Reshaping a minibinder against an I42 family protease inhibitor

The starting design was a 67-residue minibinder that laid two helices against its target, a protease inhibitor I42 family protein from Gammaproteobacteria.

Target sequence: MSSRQMPFWVLQACLVTVAACAAKKPLPPAPEPMVVSADRSGADLALVPGQELVIRLPGNPTTGYRWSSFGPTEAVLIATRPAAYERDAGTSRRVGAGGFEIWRFVATRAGTAELRFEYRRPWETGVAPIQVVRYTVSVR

Starting sequence: SEEKERLEKFKYELKSGIRENTRLTYILKEDEEIDDFAKKVIILLIIAVKIDFYMLKEVEKELKKLQ

A model of the two together, with the target as the first chain:
């Protein structure tokens, strides 16, 4: 049975239309996602509001090790999907090959957030992570 | 369950709206001349984002109950 309730997307489309009318220029295309990996640990990442941040962290779930996120605050970044594992198609299955845990965020407000990721076995309390990755995210 | 799927879909829509409205706010604020209409639209976008965050928190609470 079709609902007469206005869908969220209709309301959102109306809001976008009104914003386009208020703009002095045609709306620019959405910014490209920023994609970073563990080799960029310690980096300062500059994002604009509404930009997606994709973090690719190497991992092998068969070892029991998983990445855990510490931060960000919802005031600056919001996670858009649960972290997902992606097998690297170019990596051999034969020798310790793994893939990447994919963490996705969107910048929601100007400010600065610290992102910290720890690679550990979740059941090993009191044991230090075997790898730590950090980013400082500035949204302006 | 249907309820869980509906809530997950709504959660995704809310996050997408937050992203889009945040971007629109930024675009409008960067104009050199912001007339009275644009100022009102900026306020509307900010309010919309706040409402979306509130609803997202409520949806997440309901999803937790369904686990």
């Amino acid at each position: 049975m079709s609902s007469r309730q206005m869908p969220f997307w209709v309301l959102q489309a109306c809001l976008v239309t009104v914003a386009a009318c208020a703009a002095k220029k045609p709306l620019p295309p959405a910014p490209e996602p920023m994609v970073v990996s563990a080799d960029r640990s310690g980096a300062d990442l500059a994002l604009v509001p509404g930009q997606e941040l994709v973090i690719r962290l190497p991992g092998n779930p068969t070892t029991g090790y998983r990445w855990s996120s510490f931060g960000p605050t919802e005031a600056v970044l919001i996670a858009t999907r649960p972290a997902a594992y992606e097998r690297d198609a170019g990596t051999s299955r034969r020798v310790g090959a793994g893939g990447f845990e994919i963490w996705r965020f969107v910048a929601t407000r100007a400010g600065t957030a610290e992102l910290r990721f720890e690679y550990r076995r979740p059941w090993e309390t009191g044991v230090a992570p075997i790898q730590v990755v950090r980013y400082t995210v500035s949204v302006r | 369950s249907e309820e869980k799927e509906r809530l997950e879909k709504f959660k995704y829509e809310l996050k997408s709206g937050i992203r889009e409205n945040t971007r629109l706010t930024y675009i409008l604020k960067e104009d050199e001349e912001i007339d009275d209409f644009a100022k009102k639209v900026i306020i509307l976008l900010i309010i919309a984002v706040k409402i979306d965050f509130y609803m997202l928190k409520e949806v997440e609470k309901e999803l937790k109950k369904l686990q």

Both binder helices rested on the target helix running from Phe8 to Ala22. The binder's connecting loop met target Lys24, and its first helix also reached the target's proline-rich loop around Pro28 and a surface including Pro49, Ile78 and Thr108. All structures and outcomes here were computed, and none was checked by experiment.

The first substitution, G17A, left the binder's predicted hold about as it was. Binder Gly17 had only grazed target Phe8 and Gln12, and alanine's methyl group settled against both. Contacts elsewhere with target Ile78 and Phe8 disappeared, perhaps cancelling the gain. The starting sequence remained the working design, the base for further substitutions.

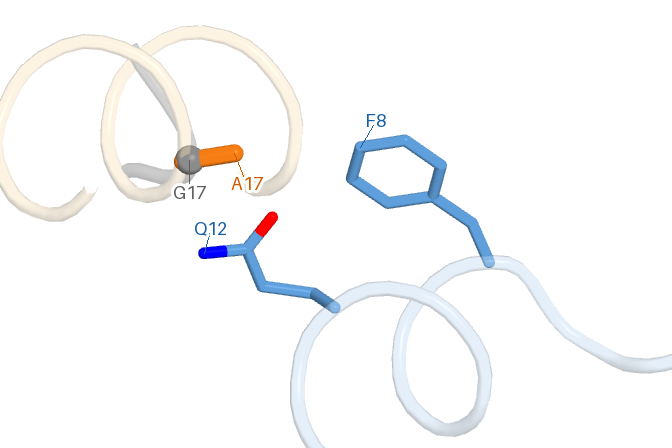
G17A beside target Phe8 and Gln12, with the old side chain gray, the new one orange and target residues blue. The close-ups each come from a single predicted structure, whose polar contacts are dashed; the description keeps to bonds found in a majority of the models.

With S16D/D31E, the binder was predicted to bind more readily. Binder position 16 had no lasting target contact before or after. In the binder's loop, Glu31 kept aspartate's hydrogen bond to the backbone of target Lys24 and, being one carbon longer, also touched target Ala23. That reach may have helped, though neither substitution was tested alone. Both entered the working design.

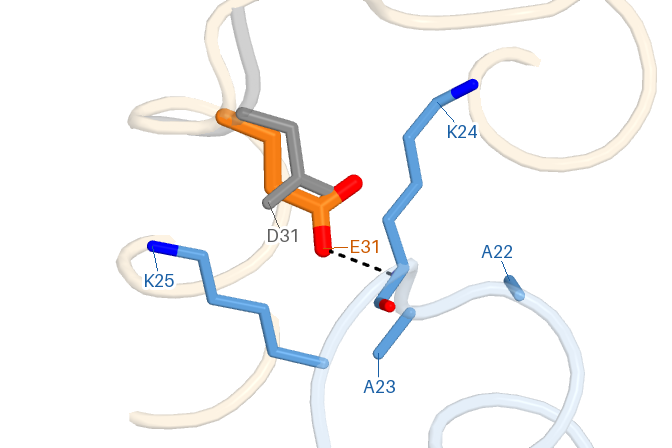
D31E beside target Ala22, Ala23, Lys24 and Lys25.

For K15E/R23E, predicted binding was sharply down, and the pair was discarded. Binder Lys15 and Arg23 had hydrogen-bonded to the target backbone at Ala79 and Pro28. Glutamate reverses their charge and cannot donate a hydrogen bond to a backbone carbonyl, which may explain why no reliable bound arrangement emerged.

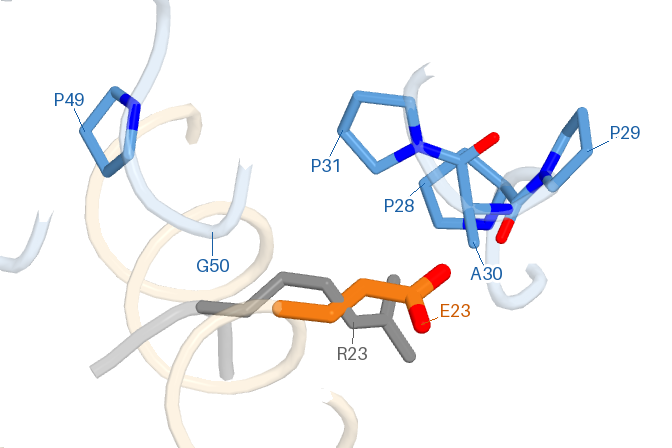
R23E near target Pro28 to Pro31, Pro49 and Gly50.

E20R reduced modelled binding relative to the working design and was dropped. Like the glutamate before it, binder Arg20 hydrogen-bonded to target Gln12 and lay against Val16. Elsewhere, contact with target Val48 was lost while contacts with Pro29 and Ala19 appeared, so the contacts gave no clear explanation.

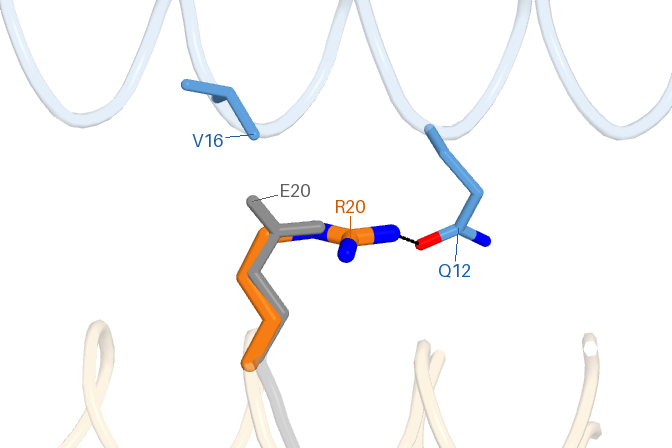
E20R beside target Gln12 and Val16.

E13M/N21M loosened the predicted hold and was set aside. Binder residue 13 shifted from target Phe8 to Trp9. Binder Met21 touched target Gln12 but lacked asparagine's hydrogen bond to it, and binder Glu20 lost its own bond to the same residue. Depriving that polar amide of its partners was a plausible cost.

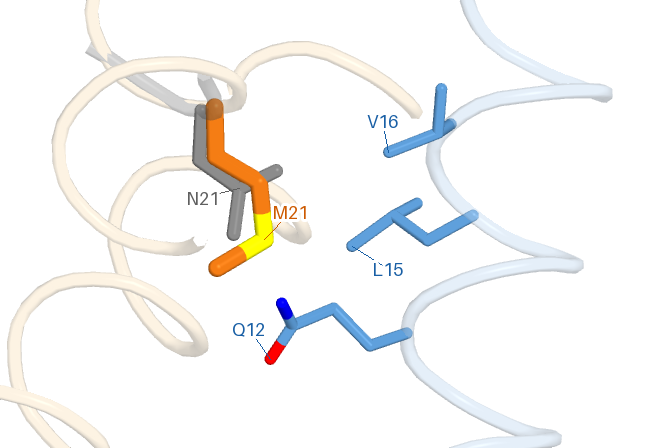
N21M beside target Gln12, Leu15 and Val16.

Carrying T22M/Y26V, the binder was expected to bind far less readily. Binder Met22 stayed on target Thr108 but traded Pro49 for Arg109, while binder Val26 kept target Pro49 and lost Val48. Thinner coverage of this nonpolar patch may have contributed, as may binder Phe53 parting from target Thr108. Neither substitution was kept.

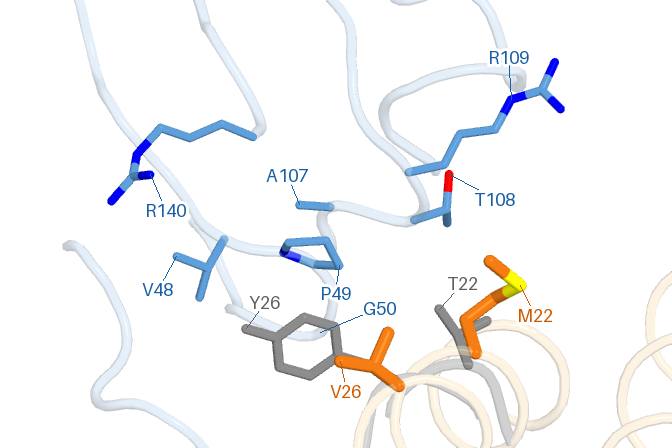
T22M/Y26V near target Val48, Pro49, Thr108 and Arg109.

The prediction for L28W/V41D was a steep fall in binding, and the design was abandoned. Binder Leu28 had rested on target Ala22 and Ala23, and binder Val41 on target Val18, Ala19 and Ala22. The variant could not be placed with confidence. A bulky indole might have crowded this close helix contact, and a carboxylate would be costly to bury there.

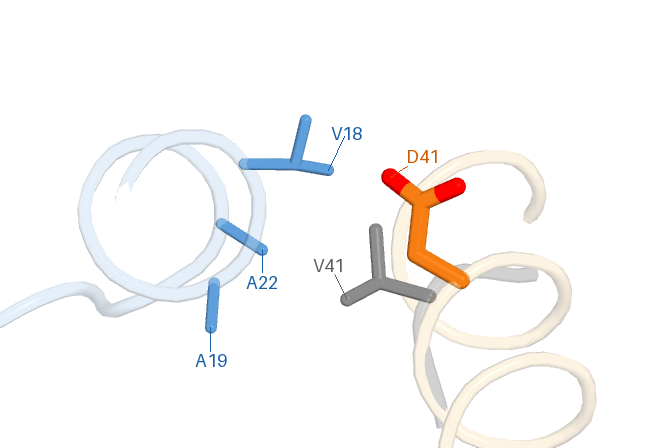
V41D laid onto the earlier design's pose, with target Val18, Ala19 and Ala22.

T22S improved predicted binding and joined the working design. Binder Thr22 had leaned on target Pro49 and Thr108. Serine gave up the proline contact but hydrogen-bonded to the backbone of Thr108. Losing a methyl group probably let the hydroxyl and its helix seat better, since binder Ile18, Arg23 and Ile27 also gained contacts with target Ile78, Pro29 and Leu27, respectively.

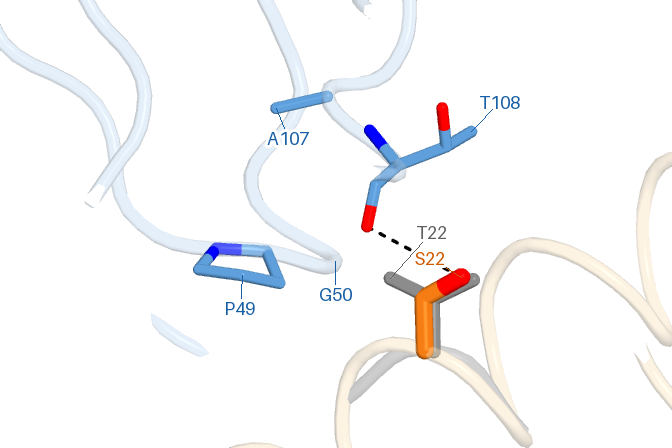
T22S beside target Pro49, Gly50, Ala107 and Thr108.

K15Q/R23Y left the modelled hold essentially unchanged and was not adopted. At binder position 15, glutamine moved the backbone hydrogen bond from target Ala79 to Thr80. Binder Tyr23 kept the bond to target Pro29, lost the one to Pro28 and lay along Pro29 to Pro31. Neutral hydrogen-bond donors apparently could stand in for both positive charges.

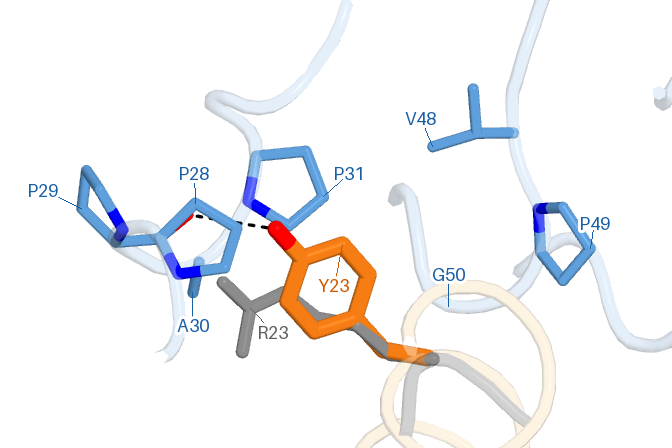
R23Y near target Pro28 to Pro31 and Val48 to Gly50.

With R23Y/Y26H, the binder was predicted to bind much as before, so the working design stood. Binder Tyr23 again exchanged the bond to target Pro28 for contact with Pro31. Binder His26 covered target Val48 and Pro49 as tyrosine had, suggesting that a smaller ring sufficed.

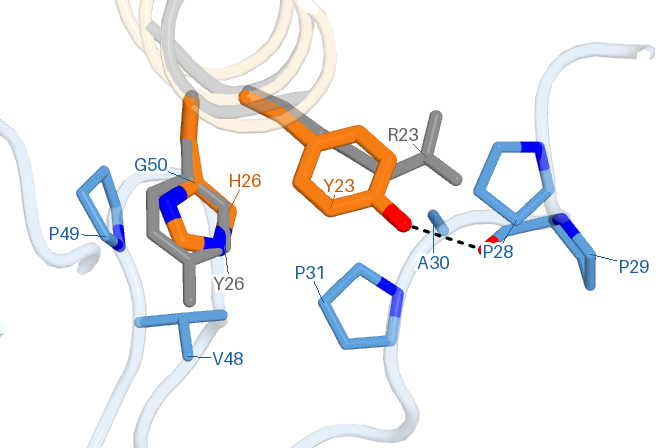
R23Y/Y26H near target Pro28 to Pro31, Val48 and Pro49.

For Y12Q/V41K, computed binding fell steeply, and the pair was rejected. No dependable complex emerged. Binder Tyr12 had only skimmed target Thr80 to Pro82, whereas binder Val41 had nestled among target Val18, Ala19 and Ala22. Charge in that nonpolar site was the likelier cause, as with V41D, though neither charged substitution was tested alone.

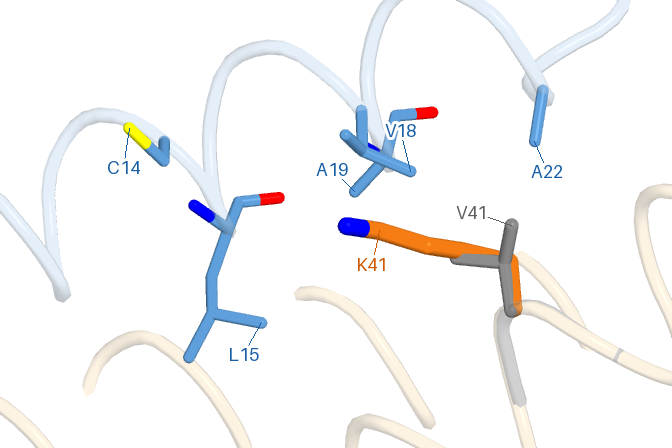
V41K laid onto the earlier design's pose, with target Leu15, Val18, Ala19 and Ala22.

K11Q/Y26H improved modelled binding, and both substitutions were carried forward. Binder position 11 made no persistent target contact in either form. Binder His26 kept target Pro49 but not Val48, and binder Lys15 gained contact with target Thr80. These small shifts did not clearly account for the improvement, and neither substitution could be credited alone.

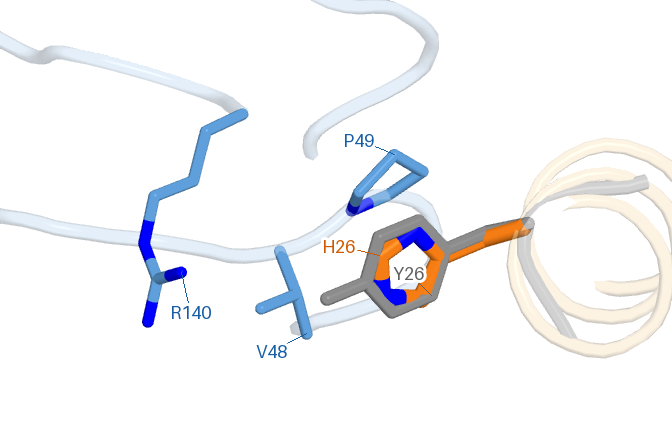
Y26H beside target Val48, Pro49 and Arg140.

R19M/F53Y left the predicted hold looser than the new working design's and was dropped. Binder Met19 retained target Val106 but lost Gly50. Binder Phe53 had touched target Glu74, Ile78 and Thr108, while tyrosine reached only Ile78. Its added hydroxyl may have displaced the ring, though either loss could have mattered.

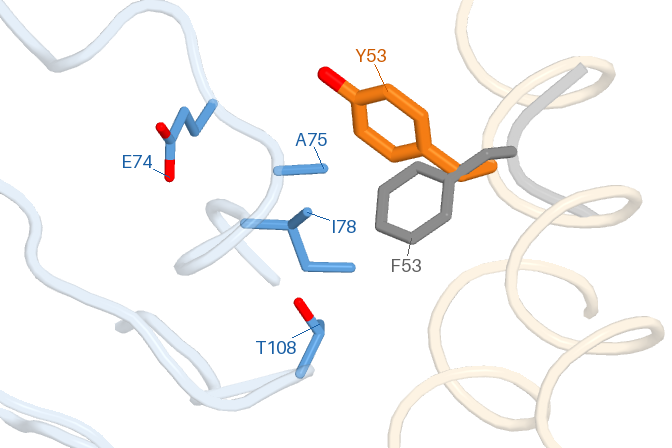
F53Y beside target Glu74, Ala75, Ile78 and Thr108.

Given F10R/S22T, the binder was expected to bind less readily, and neither change was retained. Binder Arg10 only brushed target Phe8, where phenylalanine had offered an aromatic partner. Restoring binder Thr22 recovered contact with target Pro49 but removed the backbone hydrogen bond to Thr108. That agreed with the earlier preference for serine, although the weakened aromatic contact may have shared the blame.

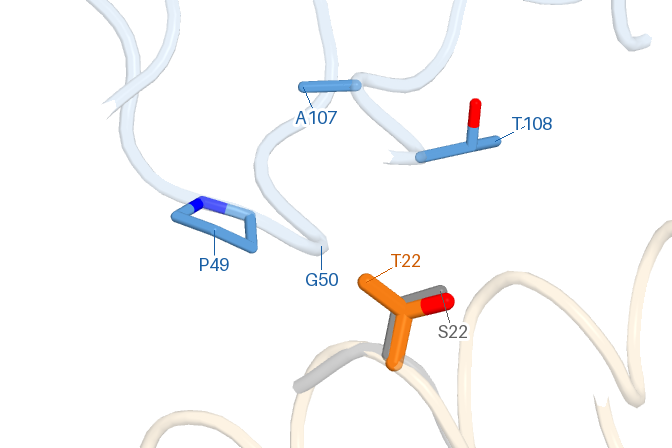
S22T beside target Pro49, Gly50, Ala107 and Thr108.

The call for H26G/L28I was a large drop in predicted binding, and the pair was discarded. No trustworthy placement was found. Glycine removed the binder ring that had covered target Pro49, and it tends to destabilize helices. Isoleucine branches closer to the backbone than leucine and may have fitted poorly against target Ala22 and Ala23.

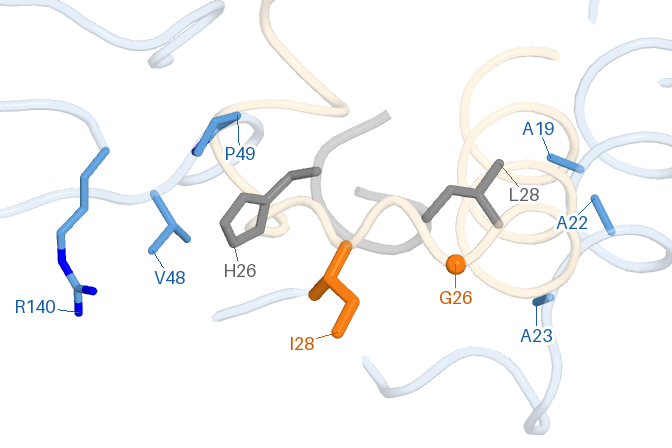
H26G/L28I laid onto the earlier design's pose, with target Ala22, Ala23, Val48 and Pro49.

K15I did essentially nothing to computed binding, so lysine stayed. Binder Ile15 still lay against target Ile78 and Thr80 but could not hydrogen-bond to the backbone of Ala79. That bond therefore seemed dispensable when a nonpolar side chain maintained the packing.

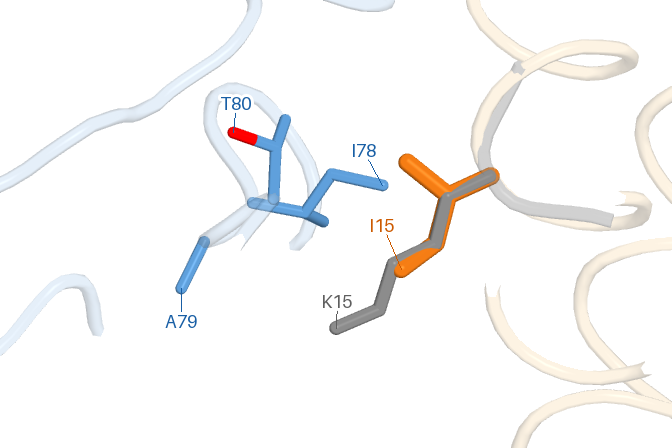
K15I beside target Ile78, Ala79 and Thr80.

E31I left the predicted hold far looser and was rejected. Binder Glu31 had touched target Ala23 and Lys24 and hydrogen-bonded to the latter's backbone, and with isoleucine no convincing complex remained. A branched hydrocarbon offers neither a side-chain hydrogen bond nor a charge to complement lysine, so this single substitution suggested that the loop relied on a polar anchor.

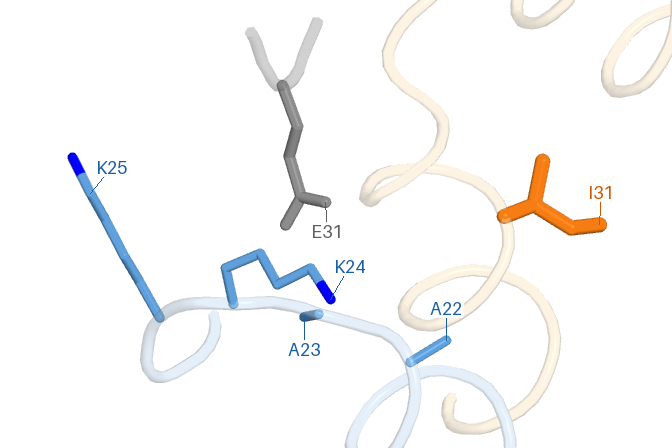
E31I beside target Ala22, Ala23, Lys24 and Lys25.

With G17N/N21S, the binder was modelled as binding less readily, and the pair was set aside. Binder Asn17 pressed on target Phe8 and Gln12, which glycine had scarcely reached, and binder Ser21 preserved the hydrogen bond to target Gln12. Farther away, a bond to target Pro29 vanished and one to Arg81 appeared. These mixed changes left the cause unclear.

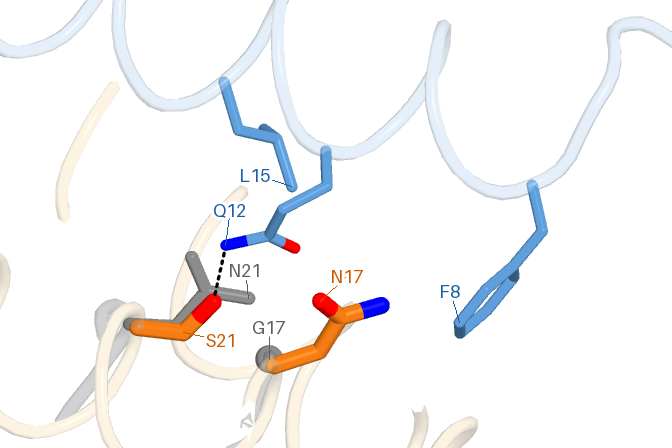
G17N/N21S beside target Phe8, Gln12 and Leu15.

For R19H/F53K, predicted binding was far down, and the working design was kept. Binder Arg19 had lain on target Gly50 and Val106, and binder Phe53 on target Glu74, Ile78 and Thr108. The variant had no well-defined position on the target. Histidine may have lacked arginine's reach, and lysine probably replaced the ring poorly despite the acidic residue nearby.

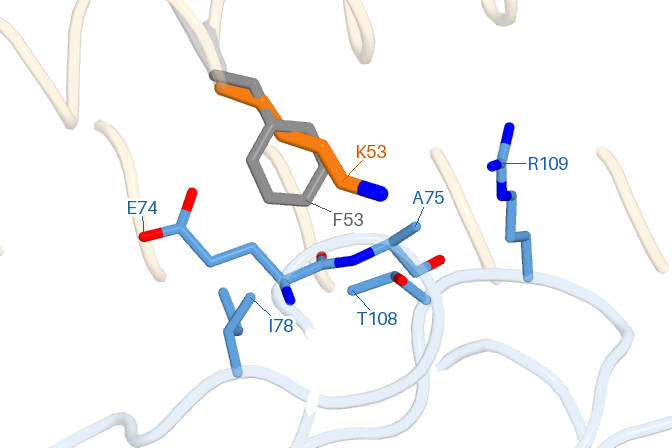
F53K laid onto the earlier design's pose, with target Glu74, Ile78 and Thr108.

The best design overall carried K11Q/S16D/T22S/Y26H/D31E. It was predicted to bind far better than the starting design, and its interface was modelled with confidence.

Final sequence: SEEKERLEKFQYELKDGIRENSRLTHILKEEEEIDDFAKKVIILLIIAVKIDFYMLKEVEKELKKLQ

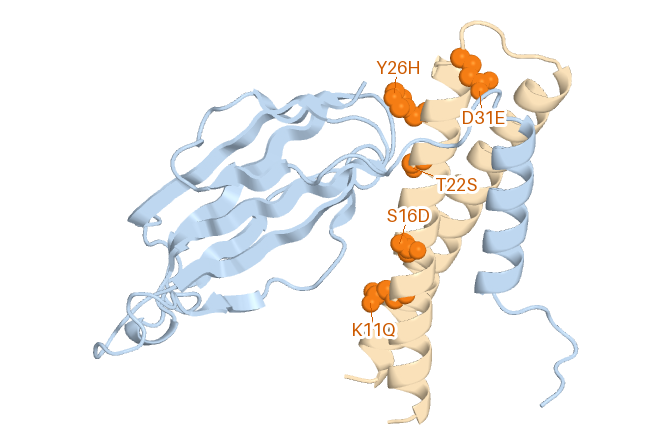
The final complex, with the target pale blue, the binder pale orange and side chains that differ from the start as orange spheres.

The predictions favored a binder that combined close nonpolar packing with hydrogen bonds to the target's backbone. The clearest preferences, each supported by a single substitution, were serine over threonine at binder position 22, bonding to target Thr108; glutamate over isoleucine at binder position 31, bonding to target Lys24; and glutamate over arginine at binder position 20, facing target Gln12.

Paired substitutions pointed less firmly to binder Leu28 and Val41 against the alanine-rich end of the target helix, binder Phe10 on target Phe8, and binder Phe53 on target Ile78 and Thr108. They also favored binder Asn21 beside target Gln12, the long binder Arg19 over target Val106, and a histidine or tyrosine ring at binder position 26 over target Pro49. Binder positions 15 and 23 were more permissive, accepting glutamine or isoleucine at the former and tyrosine at the latter.

Besides isoleucine at binder position 31, the changes to avoid were those in the pairs with the largest predicted losses: charge at binder positions 41 or 53, glutamate at both 15 and 23, tryptophan or isoleucine at 28, methionine at 22, and removal of the ring at 26.